The binder covers a patch of mostly β-strand surface, with adjoining loops and a little helix, on a PRC-barrel domain-containing protein. The patch mixes hydrophobic side chains, charged residues and exposed backbone.

Target sequence: MERLSLKNTLLGIDIIQNGRLVAMDLNENQILGLVNDKMAKIIVTPIGGQGYIFGRGNQQLSPNVIKKVGVENVIVIATQNKLSSLKREPLLVDTGDTEVDNMLRGYMSVVTGYREKMIYMVV

The binder is a nanobody, which starts as: EVQLVESGGGVVQPGRSLRLSCAASGFTLSSYVTHWVRQAPGKGLEWIGNIYPDGNTEYNPSLKSLVTISRDDSTNTLYLQMNSLRAEDTAIYYCARNLSPNDDNNIIRYWGKGTLVTVSS

A model of the two together, with the target as the first chain:
């Protein structure tokens, strides 16, 4: 089974496979087709002063894609500076689908560097 | 039903060592990433470290020299060894498991009720 990384960027969704960029700016149907029989990861960073990992301008992936990939395959990455700016407030989700939001809520480890993690509540 | 039960907490003098246990049921420890996490009074959760299915460990850099995480697969028990304890190590200590067997997942879904460690003269 092939493995994909779906990187959420400000311009769209990049598909990375084996360390190489293989697709850019895909629409939902194209993404759903690519991840249908593959193991995929979603890489996301929190944005804004409120720390949305999905929603409020930080969501190029539909809730259908998030559900298809599986919430267990979401990887949140942030610098320590970004996390400090959030003042230990929870990270936020608003995917547009309450079921997906509920699946994401709870405690999550946030990758801050090589073998470095911080734990945040997602609400 | 996934369960995690911590034990081994109590009152301990500064400078001493203490080993905490976490009995797991409803899953095999060697199949999931599991963690130790603590919460001091009035503070947020502090990640101590984790152990992967293959036995490799990761630690909070600030605690790395003071703690060791290990696992006994025959008894399905997770351990936290803590050395040179100080008053600031007073906390509720939790063991926890990630949502799925995928080593990369970040969602920590299953938590024990915790065991209190008080470091006091």
């Amino acid at each position: 089974m092939e493995r994909l990384s779906l990187k959420n960027t400000l311009l769209g969704i990049d598909i990375i496979q084996n360390g190489r960029l293989v697709a850019m700016d895909l629409n939902e149907n194209q993404i759903l087709g690519l991840v249908n029989d593959k193991m995929a990861k979603i890489i996301v960073t929190p944005i804004g002063g409120q720390g949305y990992i999905f929603g409020r301008g930080n969501q190029q992936l539909s809730p259908n894609v998030i559900k298809k990939v599986g919430v267990e395959n979401v990887i949140v990455i942030a610098t320590q500076n970004k996390l400090s700016s959030l003042k230990r407030e929870p990270l936020l989700v608003d995917t547009g689908d309450t079921e997906v939001d509920n699946m994401l809520r709870g405690y999550m480890s946030v990758v801050t560097g090589y073998r470095e993690k911080m734990i945040y509540m997602v609400v | 039903e996934v369960q995690l039960v911590e034990s081994g907490g109590g009152v301990v003098q500064p400078g001493r060592s203490l080993r905490l246990s976490c009995a797991a049921s409803g899953f095999t420890l060697s199949s999931y990433v599991t963690h130790w996490v603590r919460q001091a009074p009035g503070k947020g959760l502090e990640w101590i470290g984790n152990i992967y299915p293959d036995g490799n460990t990761e630690y909070n850099p600030s605690l790395k020299s003071l703690v060791t995480i290990s696992r006994d697969d025959s008894t399905n028990t997770l351990y936290l060894q803590m050395n040179s304890l100080r008053a600031e190590d007073t906390a509720i200590y939790y063991c926890a498991r990630n949502l799925s067997p995928n080593d990369d997942n970040n969602i920590i879904r299953y938590w024990g009720k915790g065991t209190l460690v008080t470091v006091s003269s």

All structures and outcomes here are model predictions, untested by experiment. Numbering runs sequentially along each chain rather than following an antibody scheme. Each mutant makes one change to the parent, the best nanobody so far, and replaces it only by doing better.

N105D alters a CDR3 asparagine that rests against target E72. How does predicted affinity respond?

Prediction: It holds about steady, and the parent stays. D105 still rests against E72 despite their like charges. Binder N102 loses its hydrogen bond to target K41, and binder N106 some of its bonding to target S109, at little apparent cost.

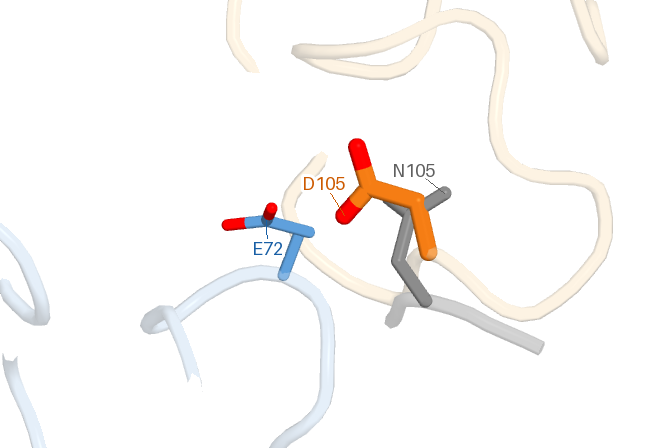
N105D beside target E72, with the old side chain gray, the new one orange and the target's residues blue. The close-ups each come from a single predicted structure, whose polar contacts are dashed; the text counts only contacts that most of the models share.

I108S changes a CDR3 residue whose backbone hydrogen-bonds to that of target Y107. Is this mutant at least as good as the parent?

Prediction: No, it falls far short. The model finds no reliable binding position. Serine has the same backbone groups, so the isoleucine side chain probably helps hold them in place.

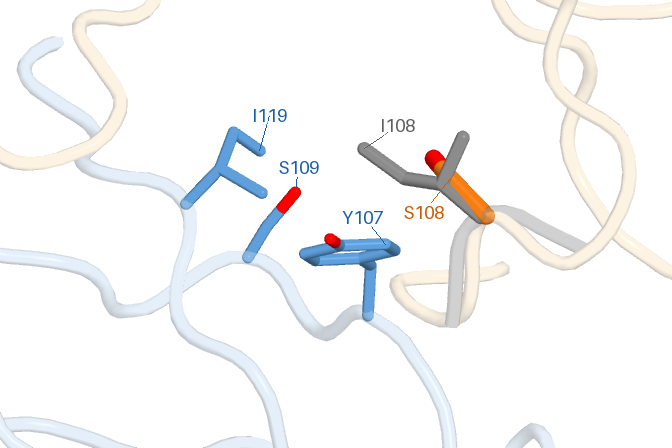
I108S with target Y107, S109 and I119.

E58R replaces a CDR2 glutamate that forms salt bridges with target R115 and K117. Does modelled binding survive intact?

Prediction: No, it weakens sharply. No convincing complex emerges, likely because a positive charge now faces two positive target side chains.

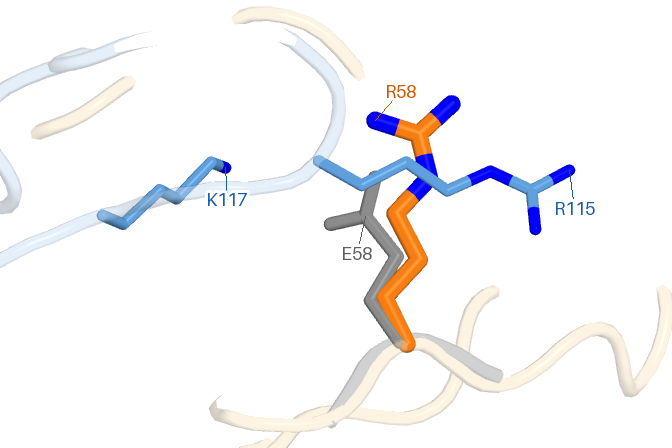
E58R with target R115 and K117.

L99A trims a CDR3 leucine that leans on target E72. What is the expected consequence for binding?

Prediction: Decline. Alanine makes no lasting contact, and neighboring binder S100 also loses touch with E72. The leucine's bulk may support this part of the loop.

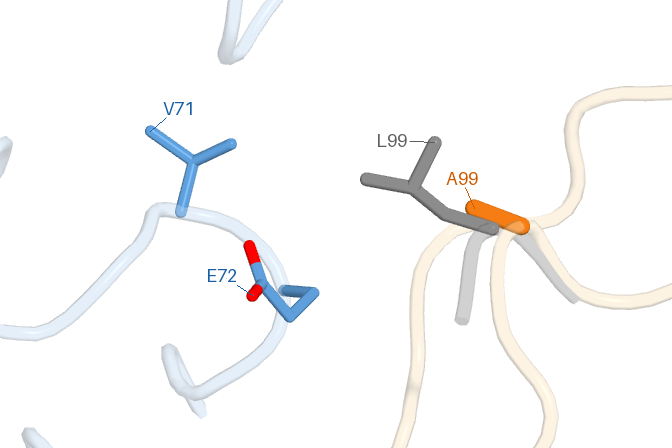
L99A with target V71 and E72.

I108A puts a small nonpolar side chain on the residue that pairs with the backbone of target Y107. Can you order it without worrying about lost binding?

Prediction: No, binding is expected to drop steeply. The nanobody cannot be placed with confidence, which suggests that a methyl group is too small to support the pairing.

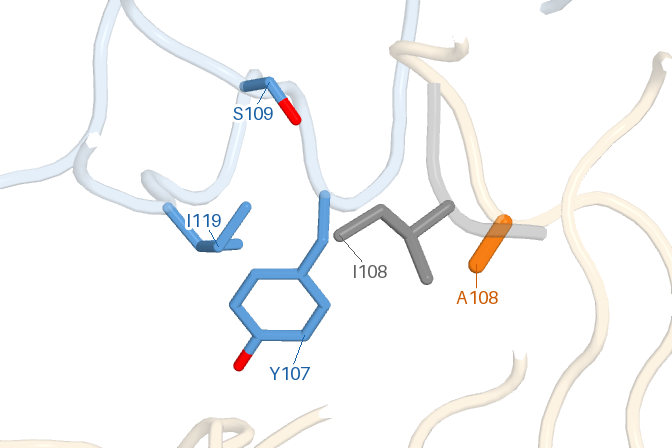
I108A with target Y107, S109 and I119.

E58H puts histidine where glutamate bridges to target R115 and K117. Is the mutant a weaker or stronger partner?

Prediction: Weaker, it appears. Histidine keeps no stable contact with the target. Being mostly neutral, it presumably cannot replace the acid's attraction to these basic residues.

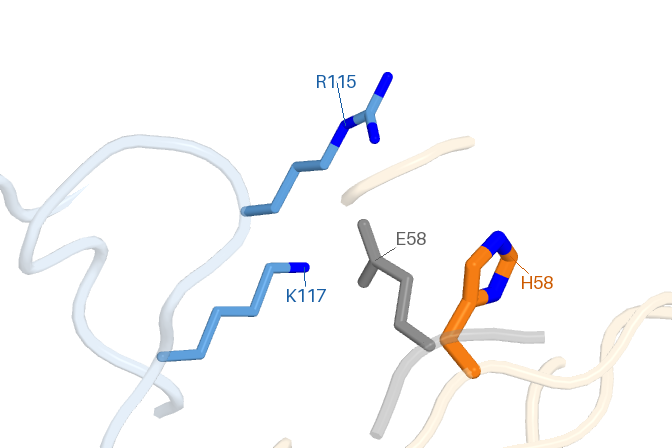
E58H with target R115 and K117.

E58D shortens that same salt-bridging glutamate by one carbon. What happens to predicted affinity?

Prediction: It rises, and this mutant becomes the parent. D58 lies against target R115 and keeps that salt bridge, though the one to K117 is gone. The contacts alone do not explain the gain; perhaps the shorter acid gives up less freedom on binding.

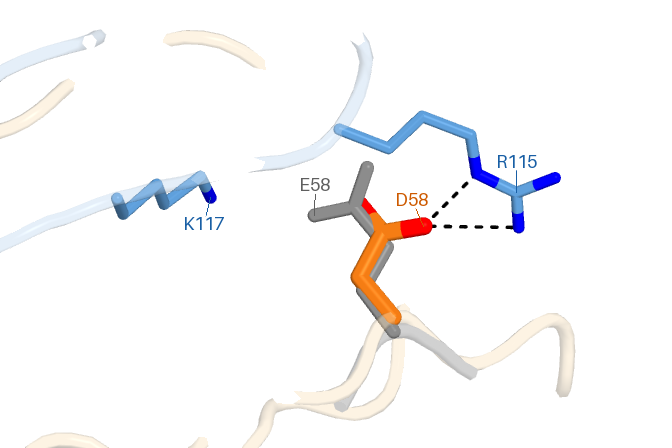
E58D with target R115 and K117.

I107Y enlarges a CDR3 residue that nestles against target V71 and M108. Does it clear the bar set by the new parent?

Prediction: Yes, it roughly matches it, but is not carried forward. The tyrosine keeps both contacts, reaches target L104 and hydrogen-bonds to its backbone, while binder L45 gains contact with target I119. Binder R109 loses its bond to the backbone of target M103, which may cancel these gains.

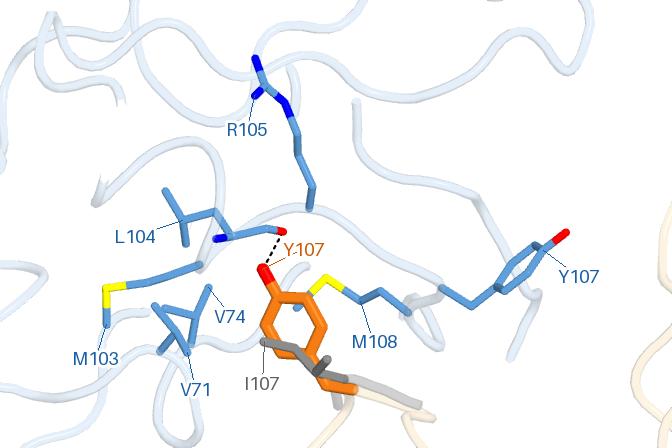
I107Y among target residues including V71, M103, L104 and M108.

S100N swaps a CDR3 serine touching target E72 for a larger amide. Does modelled binding come through unharmed?

Prediction: No, it weakens. N100 hydrogen-bonds to E72, but binder N102 loses its bonds to target K41 and N73. The new bond seems to come at the expense of the loop's fit nearby.

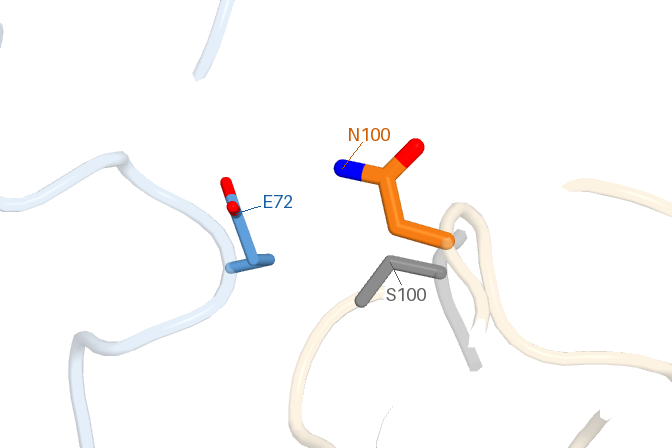
S100N with target E72.

D58M exchanges the aspartate paired with target R115 for a flexible, nonpolar side chain. Which verdict describes the computed effect on binding?

Prediction: Decline. Methionine lies against target R115 and K117 but cannot form a salt bridge, and binder P61 loses contact with target E116. Packing appears to be a poor substitute for charge here.

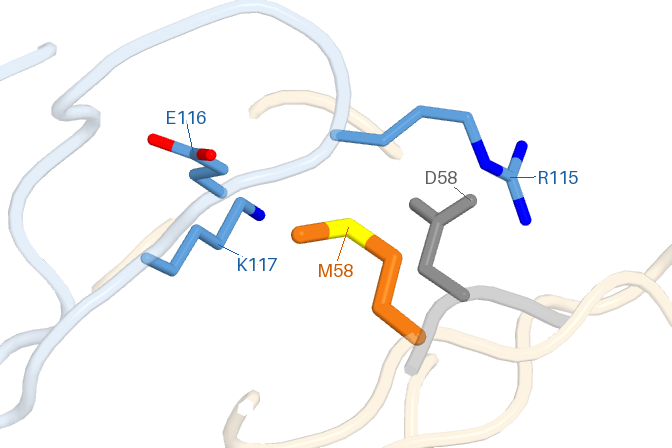
D58M with target R115, E116 and K117.

N105K places a positive charge where asparagine meets target E72. Can you order this one without fear of losing binding?

Prediction: No, a large drop is expected. The model settles on no trustworthy arrangement, although lysine might seem a natural partner for E72. Since aspartate is tolerated, the trouble may be lysine's length or repulsion from target K117.

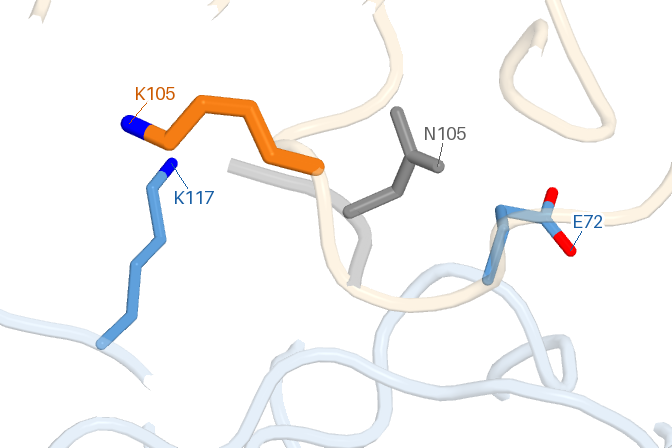
N105K with target E72 and K117.

I108M removes the branching from a residue that, in the current parent, touches target I119 as well as pairing with target Y107. Does that make a stronger or weaker partner?

Prediction: Weaker, it seems. Both interactions persist and binder L45 gains contact with I119, so the contacts do not account for the loss. Isoleucine's β-branching may better favor the extended backbone that pairing needs.

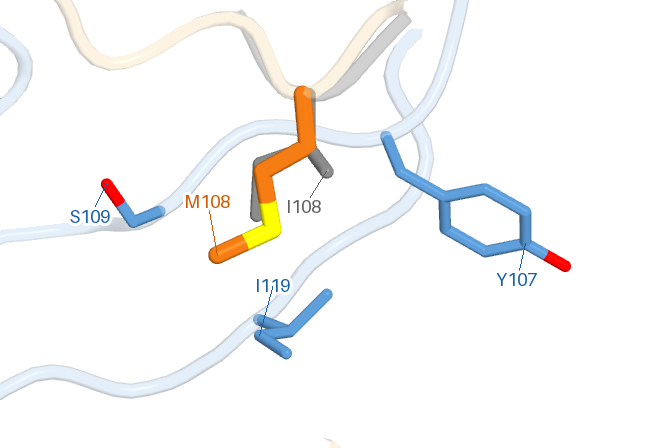
I108M with target Y107, S109 and I119.

D58T replaces the aspartate that bridges to target R115 with a small, neutral polar residue. Which way does predicted affinity go?

Prediction: It falls. Threonine holds no consistent contact with the target, again suggesting that this position depends on negative charge.

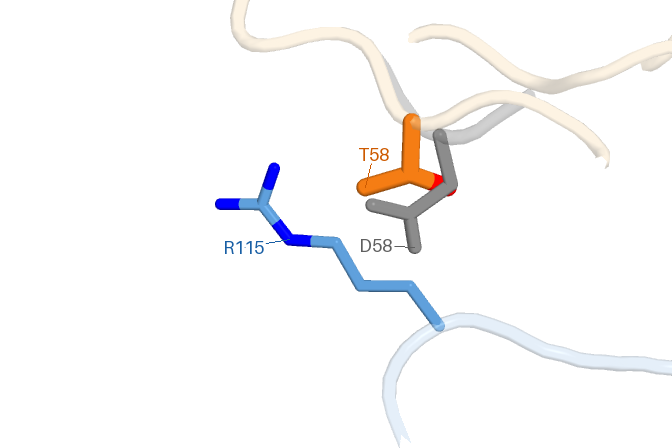
D58T with target R115.

R109S shortens a CDR3 arginine that hydrogen-bonds to the backbone of target M103. Does the mutant measure up to the parent?

Prediction: No, it misses by a wide margin. No dependable bound structure is found. Serine probably cannot reach that backbone, although the arginine's charge or bulk may also matter.

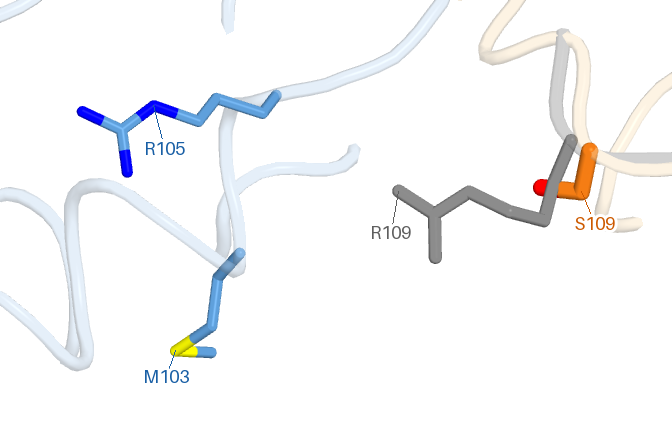
Binder R109S with target M103 and R105.

Y52E puts an acid in place of a CDR2 tyrosine that only grazes target K117. Is modelled binding preserved?

Prediction: No, it weakens. Glutamate forms no persistent contact, though binder R109 gains a hydrogen bond to the backbone of target R105. A nearby opposite charge does not guarantee a salt bridge, and the lost ring may help shape the binding surface.

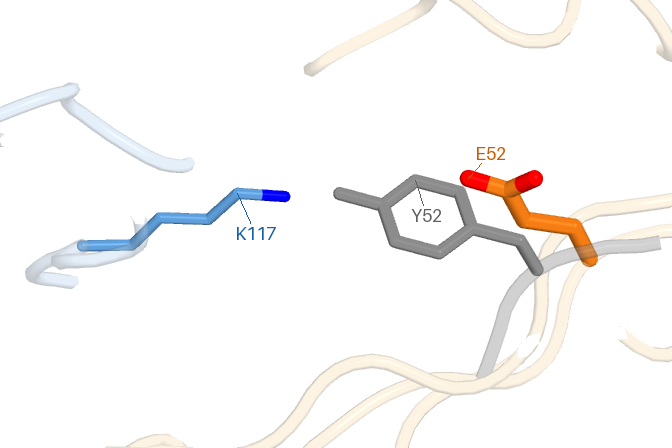
Y52E with target K117.

I108E brings a charge to the residue that pairs with target Y107 and touches target I119. What is the expected effect on binding?

Prediction: Decline. Glutamate keeps both interactions and hydrogen-bonds to the side chain and backbone of target S109. However, binder N106 loses a bond to S109, and binder N102 loses those to target K41 and N73. The side chain seems large enough to maintain the pairing, but its polar tip may disturb the loop.

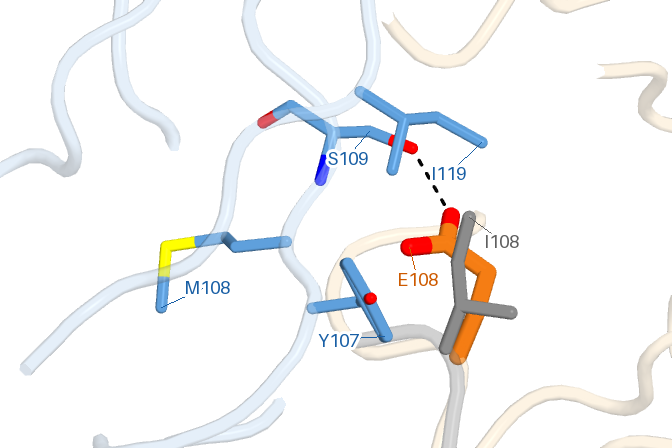
I108E with target Y107, M108, S109 and I119.

N106Q lengthens a CDR3 asparagine that hydrogen-bonds to target S109 through both backbone and side chain. Is it safe to order if you cannot afford to lose binding?

Prediction: Yes, binding is expected to improve, and this mutant becomes the parent. Q106 keeps the backbone bonds to S109, while its side chain now bonds to the backbone of target V76 and fits against I75, V76 and S109. Binder L45 also gains contact with target I119, and binder Y52 a hydrogen bond to target K117. The extra carbon likely lets the amide reach a second target strand.

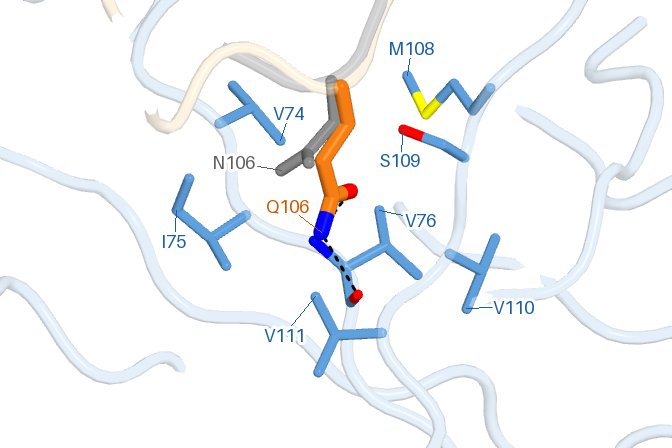
N106Q among target residues including I75, V76 and S109.

D104E extends a CDR3 aspartate that forms a salt bridge with target K41. Is the result a weaker or stronger partner?

Prediction: Apparently neither, so the parent stays. Glutamate keeps the bridge and adds packing against K41, while binder N102 loses its hydrogen bond to that lysine, plausibly an even trade.

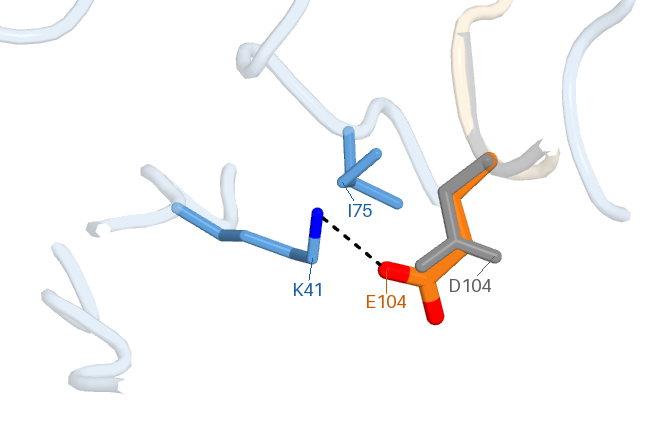
D104E with target K41 and I75.

The best design carries E58D and N106Q. It is predicted to be far better than the starting nanobody, and its interface is modelled with confidence.

Final sequence: EVQLVESGGGVVQPGRSLRLSCAASGFTLSSYVTHWVRQAPGKGLEWIGNIYPDGNTDYNPSLKSLVTISRDDSTNTLYLQMNSLRAEDTAIYYCARNLSPNDDNQIIRYWGKGTLVTVSS

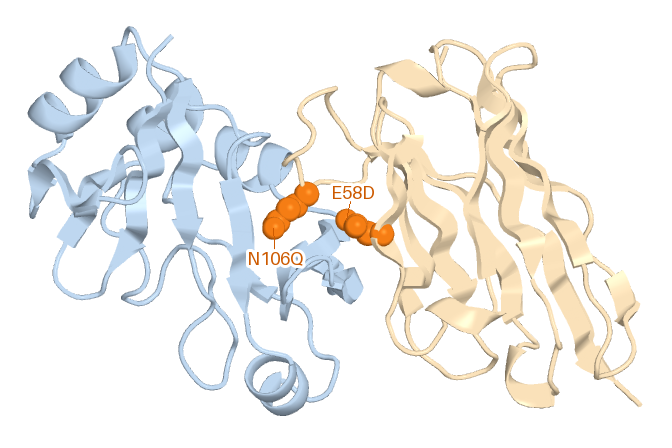
The final complex, with the target pale blue, the binder pale orange and the side chains from E58D and N106Q as orange spheres.

Against this target, the predictions favor a CDR3 that pairs its backbone with target Y107 and S109. On the binder, that means isoleucine at 108, glutamine at 106 to reach target V76, a bulky residue such as isoleucine or tyrosine at 107, and arginine at 109. They also favor acids facing the target's basic residues: aspartate at 58 for R115, and either aspartate or glutamate at 104 for K41. Binder framework residues V37, L45, W47 and W111 cover the area around target Y107 and I119, though no mutant tests them.

The predictions weigh most heavily against small side chains at binder 108 or 109, arginine at 58 and lysine at 105. They also disfavor neutral residues at 58, and prefer binder Y52, L99 and S100 to the replacements tried. A new contact is worth judging alongside whatever the rest of the loop gives up to make it.